The starting design is a 121-residue nanobody modelled against a KTSC domain-containing protein from Alphaproteobacteria.

Target: MPQVASSVISRIDYNAPARELHVTFTSGRSYSYFGVPGEVYFQFCRAASKGDFFNTMIRDRYEFAERRGG

Starting design: QVQLQESGGGLVQAGGSLRLSCAASGRPVSDFDTGWFRQAPGKEREFVAAILWSFGATNYADSVKGRFTISRDNAKNTVYLQMNSLKPEDTAVYYCAAPPSYGTRPGPLYWGQGTQVTVSS

Predicted structure:
Amino acid sequence: MPQVASSVISRIDYNAPARELHVTFTSGRSYSYFGVPGEVYFQFCRAASKGDFFNTMIRDRYEFAERRGG
Amino acid sequence: QVQLQESGGGLVQAGGSLRLSCAASGRPVSDFDTGWFRQAPGKEREFVAAILWSFGATNYADSVKGRFTISRDNAKNTVYLQMNSLKPEDTAVYYCAAPPSYGTRPGPLYWGQGTQVTVSS
């Protein structure tokens, strides 16, 4: 589980062929989540609260790695 | 209840264009989110694009950004996917999908039957 996963997400990107979800938090830290189905991403796009969706449907359900900012 | 029917698929040469239609019945398309997905043989279904009912906000997979445009025509109760600069890797059965209700909670989606797009080199 990401140590600095605040409930405030600043950016979401999705690589559909790879099924990779990229999440950046207001802290500036970002993570890649692997094996995320396109249907789950669609539900994420629809979510009223991105933070709540992340905490309930993403955070503990998929393998992940911290990304280097670049 | 919403029912969805895709059309507009076909054979097109690389670099060409197609417009897919997702005709809805049962609910106005202005009242629900609609997504386009695609599935190539032997691959898992992948997200392509979405149009959200509120203000028509759109989302695209990175692989189609700048080439595909999702839109809706409320009078025809139809969502469109305009596909430009088509590549062989865009070959797939394309499906439209919608959530079961107005809410934003995740849940199963209603799916159309799909329309085949084949892009030849």

Residues are numbered sequentially along each chain, without an antibody numbering scheme. Every structure and binding outcome here rests on computation, not measurement.

The nanobody sits mainly against the target helix running from G38 to R46. Binder F37, F47, A50 and L109 surround target F42, while binder D33, E44 and R45 form salt bridges with target R46, R19 and E39, respectively. The CDR3 backbone hydrogen-bonds to target Q43 and R46. Each mutant is compared with the reference, the best design so far, initially this one.

## Mutant 1: D33N, G35F, G107N

Binder D33 pairs with target R46, G35 grazes target F42, and G107 hydrogen-bonds to target Q43. On this prediction, D33N, G35F and G107N together would make binding much weaker. No reliable pose emerges. The lost charge or crowding at either glycine could be responsible.

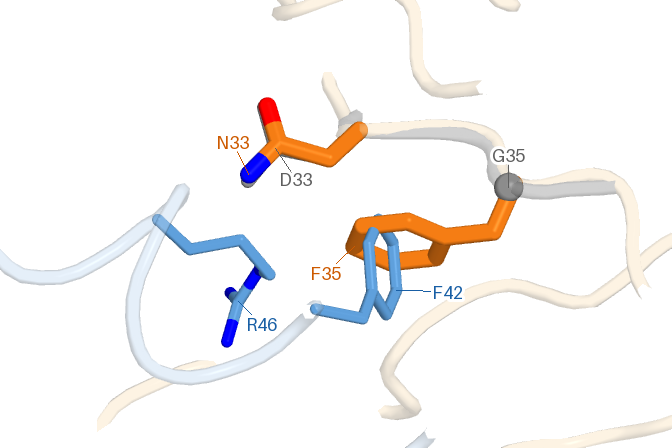
D33N and G35F on the reference pose near target F42 and R46, with old side chains gray, new ones orange and target residues blue. Only one of the repeated predictions is pictured each time, with dashes for its possible hydrogen bonds; only those that persist from model to model count as bonds in the text.

## Mutant 2: T104G, G107L, L109I

In CDR3, T104 touches target R46 and A47, G107 bonds to target Q43, and L109 meets target E39 and F42. Introduced together, T104G, G107L and L109I are a major predicted setback. The placement becomes uncertain, perhaps because the loop changes shape.

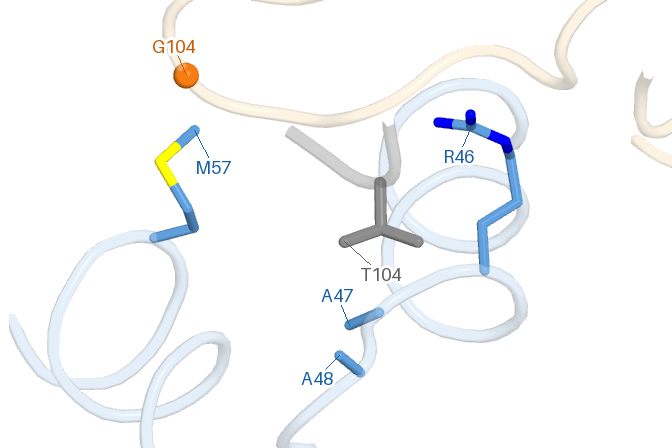
T104G on the reference pose, near target R46 and A47.

## Mutant 3: N59D

Binder N59, in CDR2, rests against target C45. Consider N59D, which is expected to worsen binding sharply. The model finds no convincing complex. Aspartate is nearly the same size as asparagine, so negative charge beside the cysteine is the likely difficulty.

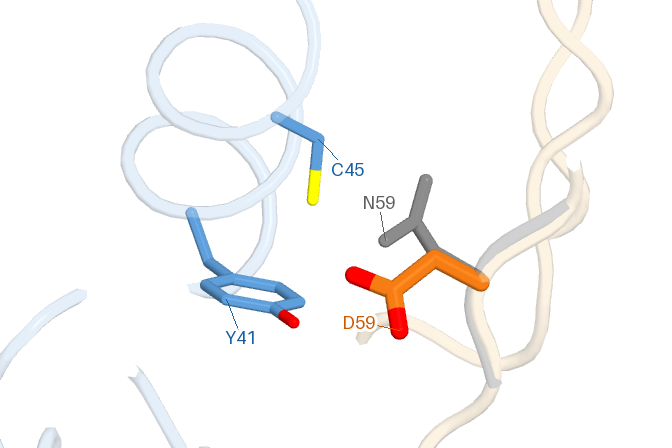
N59D on the reference pose, near target Y41 and C45.

## Mutant 4: T34E, L52Y, N59Q

Binder T34 brushes target F42, L52 lies against target C45 and R46, and N59 also meets C45. The T34E, L52Y, N59Q variant is predicted to bind far worse. Its pose is unresolved, leaving added charge and added bulk as possible causes.

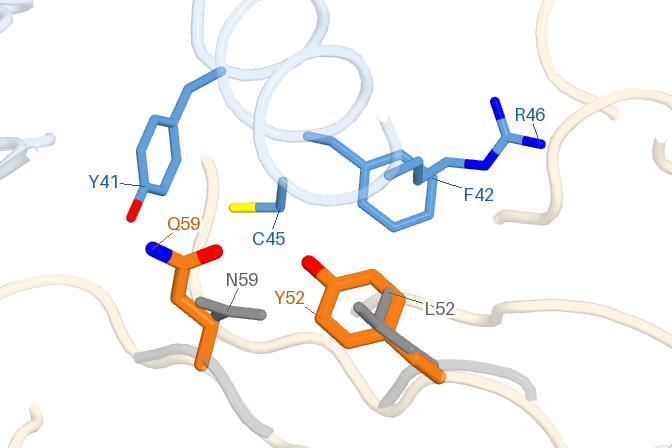
L52Y and N59Q on the reference pose, near target C45 and R46.

## Mutant 5: L52P, P106T, L109P

Binder P106 contacts target Q43, F53 and M57, while L52 and L109 line the target helix. On this prediction, L52P, P106T and L109P would weaken binding greatly. No dependable pose remains. Adding two prolines and removing another may distort both loops.

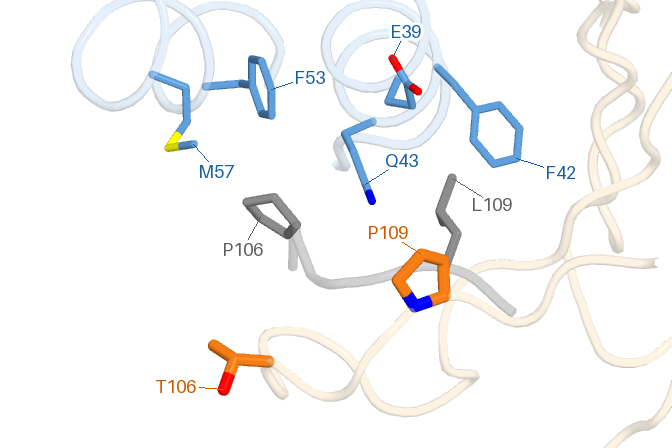
P106T and L109P on the reference pose, near target F42, Q43 and F53.

## Mutant 6: G35A, L52R, G107F

Binder G35, L52 and G107 meet the target helix at F42, C45 and Q43, respectively. Combined in this binder, G35A, L52R and G107F are a severe predicted setback. The docking is uncertain. Arginine may repel target R46, although either glycine replacement could also interfere.

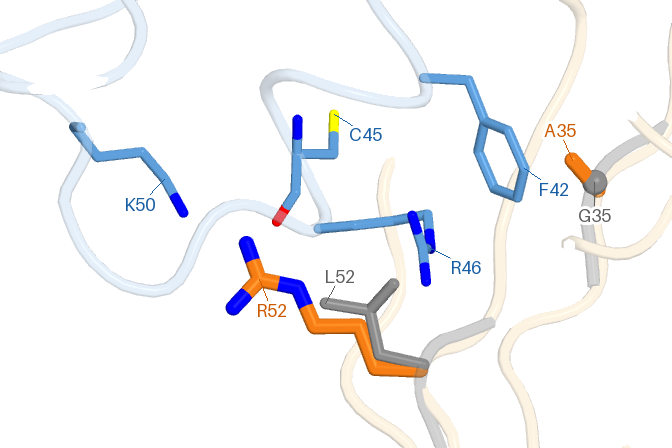
L52R and G35A on the reference pose, near target F42, C45 and R46.

## Mutant 7: G35L

Binder G35, in CDR1, only just reaches target F42. Consider G35L alone, which is computed to worsen binding greatly. No credible pose is found. The glycine probably leaves room for the target's ring, room that a side chain would occupy.

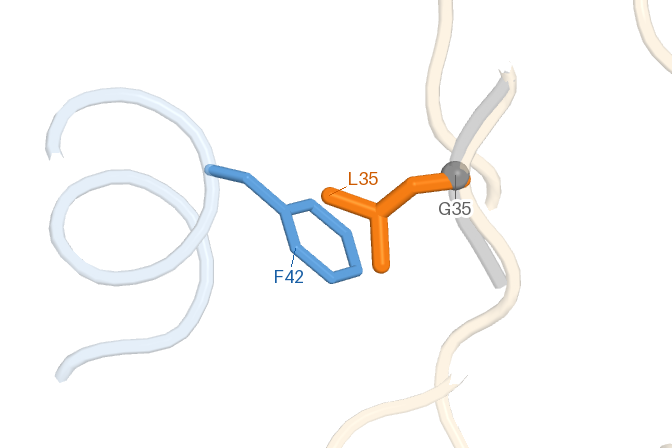
G35L on the reference pose, near target F42.

## Mutant 8: W53R

Binder W53, in CDR2, has no persistent contact with the target. The W53R variant is predicted to bind better and becomes the reference. The arginine makes no lasting contact either, so the contacts do not explain the gain.

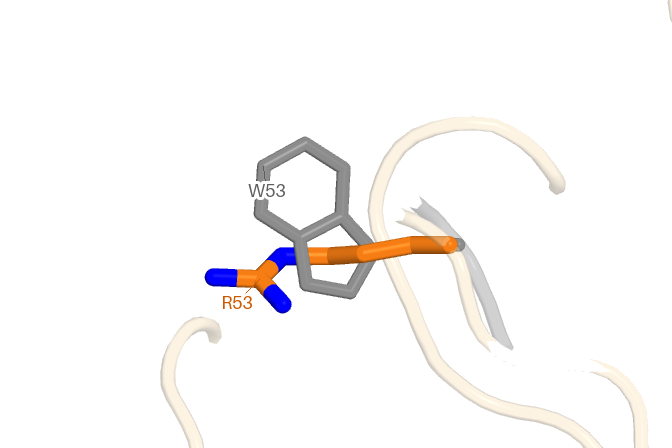
W53R, with no target residue close enough to be drawn.

## Mutant 9: D33Y, G35K, A50V

Binder D33, G35 and A50 all border target F42, and D33 also pairs with target R46. On this prediction, D33Y, G35K and A50V would make binding much weaker. The model cannot settle on a pose. Three larger side chains plausibly crowd the ring, and tyrosine cannot form the salt bridge.

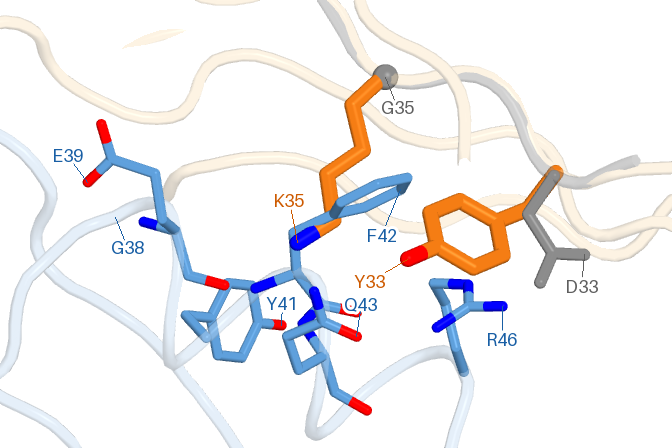
D33Y and G35K on the reference pose, near target F42 and R46.

## Mutant 10: F55G, N59Y, Y102R

Binder N59 touches target C45, whereas F55 in CDR2 and Y102 in CDR3 make no consistent contact. Introduced together, F55G, N59Y and Y102R are a predicted improvement, and all three join W53R in the reference. Binder Y59 now reaches target I12 as well as C45, while G55 and R102 still lack stable contacts. An aromatic ring may suit this nonpolar patch, but no mutant isolates its contribution.

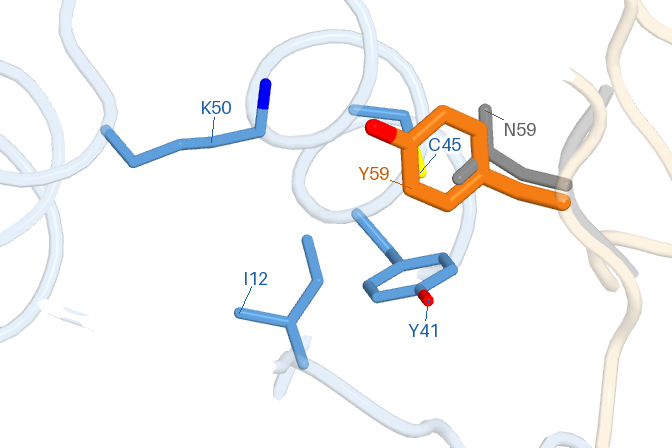
N59Y near target I12, Y41, C45 and K50.

## Mutant 11: L109I

In the current reference, binder L109 leans on target F42. Consider L109I, which is expected to worsen binding substantially. No trustworthy pose results. Isoleucine is equally large and hydrophobic but branches nearer the backbone, suggesting that exact shape matters here.

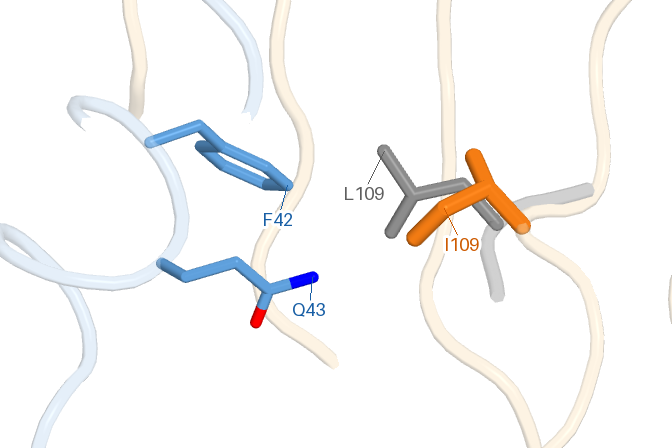
L109I on the reference pose, near target F42 and Q43.

## Mutant 12: R105W

Binder R105, in CDR3, hydrogen-bonds through its backbone to target R46. The R105W variant is predicted to bind about as well and is not retained. Binder W105 packs against target F53 and binder P106 gains target M57, but positions 103 to 105 lose their bonds to target R46, and T104 its packing there. The gains and losses appear to cancel.

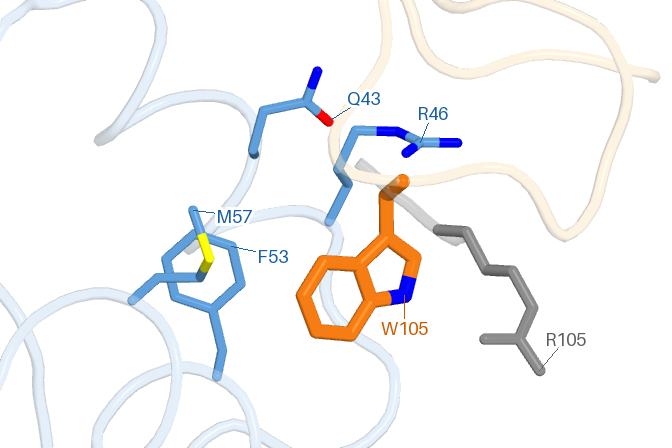
R105W near target R46, F53 and M57.

## Mutant 13: L109D

This edit returns to binder L109, beside target F42. On this prediction, L109D would make binding far weaker. The complex is again unresolved. A short, charged side chain is a poor partner for a phenyl ring, and, like isoleucine, probably cannot reproduce leucine's fit.

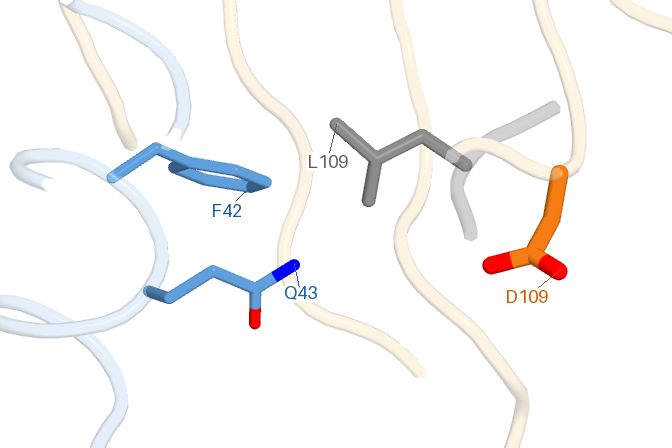
L109D on the reference pose, near target F42 and Q43.

## Mutant 14: G107F

The backbone of binder G107 hydrogen-bonds to target Q43. Introduced alone, G107F is a large predicted setback. The phenylalanine keeps that bond and adds packing against Q43, yet binder G103 and T104 lose their bonds to target R46, and binder Y59 leaves target I12. The added bulk seems to shift the binder at a cost elsewhere.

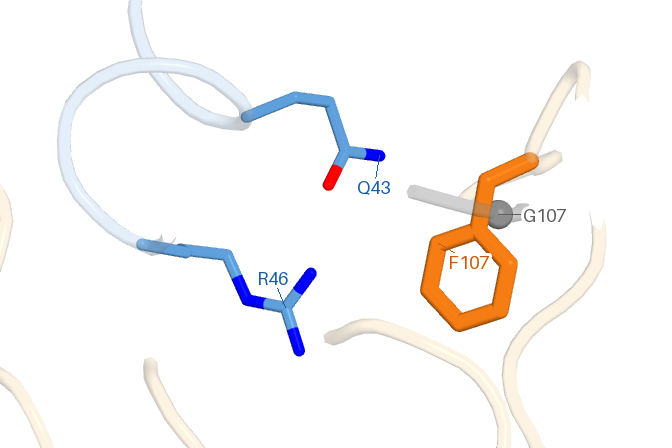
G107F near target Q43 and R46.

## Mutant 15: T34E, G35I, Y59R

Binder T34 and G35 skim target F42, and Y59 covers target I12 and C45. Consider T34E, G35I and Y59R, which together are expected to worsen binding greatly. No clear pose survives. Isoleucine may crowd the ring as leucine seemed to, but either new charge could contribute.

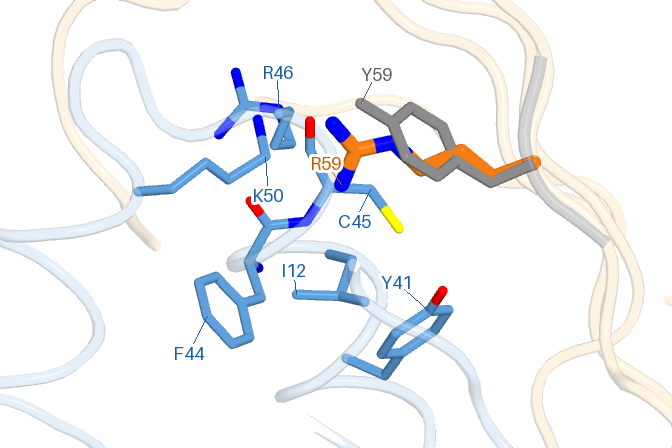
Y59R on the reference pose, near target I12, C45 and K50.

## Mutant 16: A97L

Binder A97, at the base of CDR3, makes only glancing contact with target F42. The A97L variant is predicted to bind much worse. Its placement is unreliable. As at binder position 35, a slight contact probably marks a tight space.

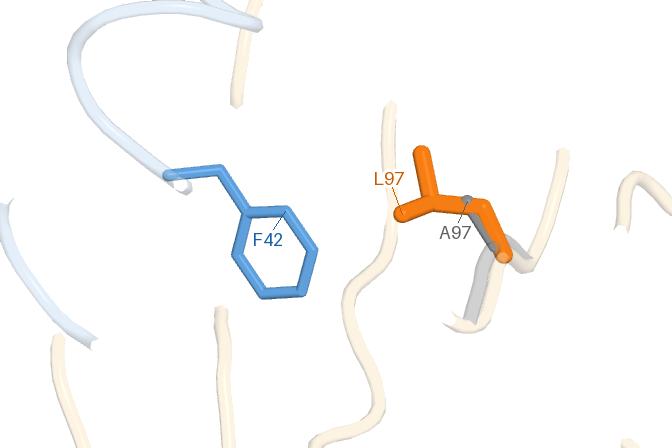
A97L on the reference pose, near target F42.

## Mutant 17: T104W

Binder T104 packs against target R46 and A47, and its backbone bonds to R46. On this prediction, T104W would leave binding much the same, so it is not kept. Tryptophan preserves the bond and the A47 contact but loses the R46 packing. Binder Y59 gains a hydrogen bond to target K50; against that, binder R105 loses its bond to target R46, binder P106 leaves target F53, and binder R53 approaches the like-charged R46. These shifts seem to balance.

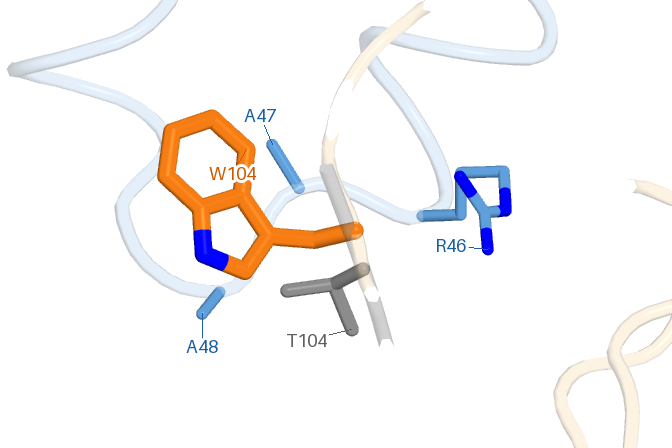
T104W near target R46, A47 and A48.

## Mutant 18: A50D

Binder A50, in CDR2, sits against target F42. Introduced into this binder, A50D is a major predicted setback. No well-defined pose is obtained, probably because a larger, charged group would be buried against the ring.

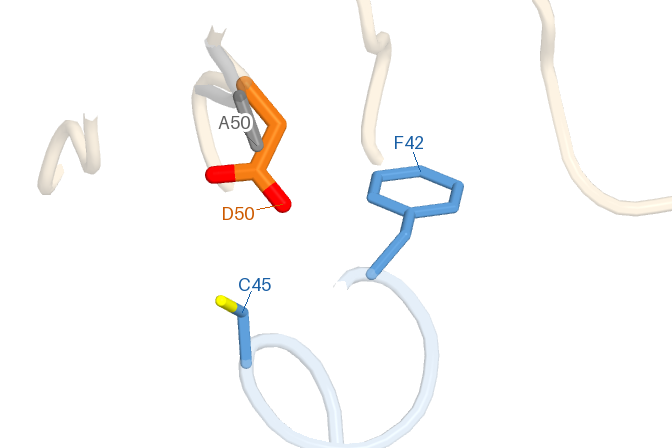
A50D on the reference pose, near target F42 and C45.

## What the predictions favor

The best design is mutant 10, carrying W53R, F55G, N59Y and Y102R. It has a confidently modelled interface and is predicted to bind far better than the starting design.

Final design: QVQLQESGGGLVQAGGSLRLSCAASGRPVSDFDTGWFRQAPGKEREFVAAILRSGGATYYADSVKGRFTISRDNAKNTVYLQMNSLKPEDTAVYYCAAPPSRGTRPGPLYWGQGTQVTVSS

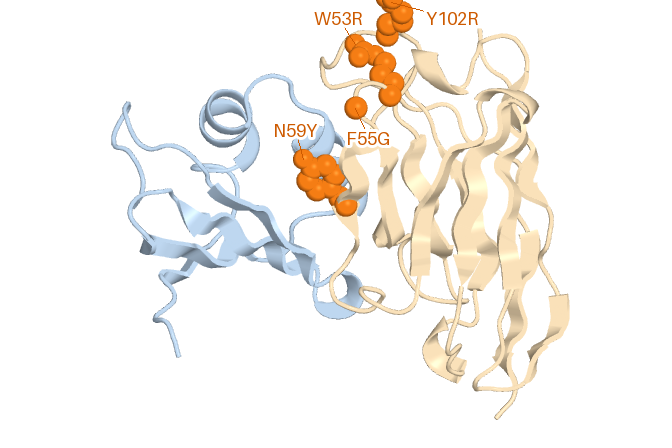
The final complex, with the target pale blue, the binder pale orange and side chains that differ from the start as orange spheres.

The predictions favor a close, nonpolar pocket around target F42: aromatic binder F37 and F47, leucine at 109, and small residues at 35, 50 and 97. Target R46 is met by acidic binder D33 and the backbone of binder residues 103 to 105, and target Q43 by binder P106 and G107. Tyrosine at binder 59 covers target I12 and C45, though its benefit is seen only in combination. Binder E44, R45 and K65 supply opposite charges to target R19, E39 and D13, a pairing no mutant tests.

Binder positions 104 and 105 each tolerate tryptophan without predicted gain, while arginine at 53 is favored without a steady contact. The changes to avoid, on these models, are added bulk at binder 35, 97 or 107, aspartate at 50, 59 or 109, and even the conservative exchange of L109 for isoleucine.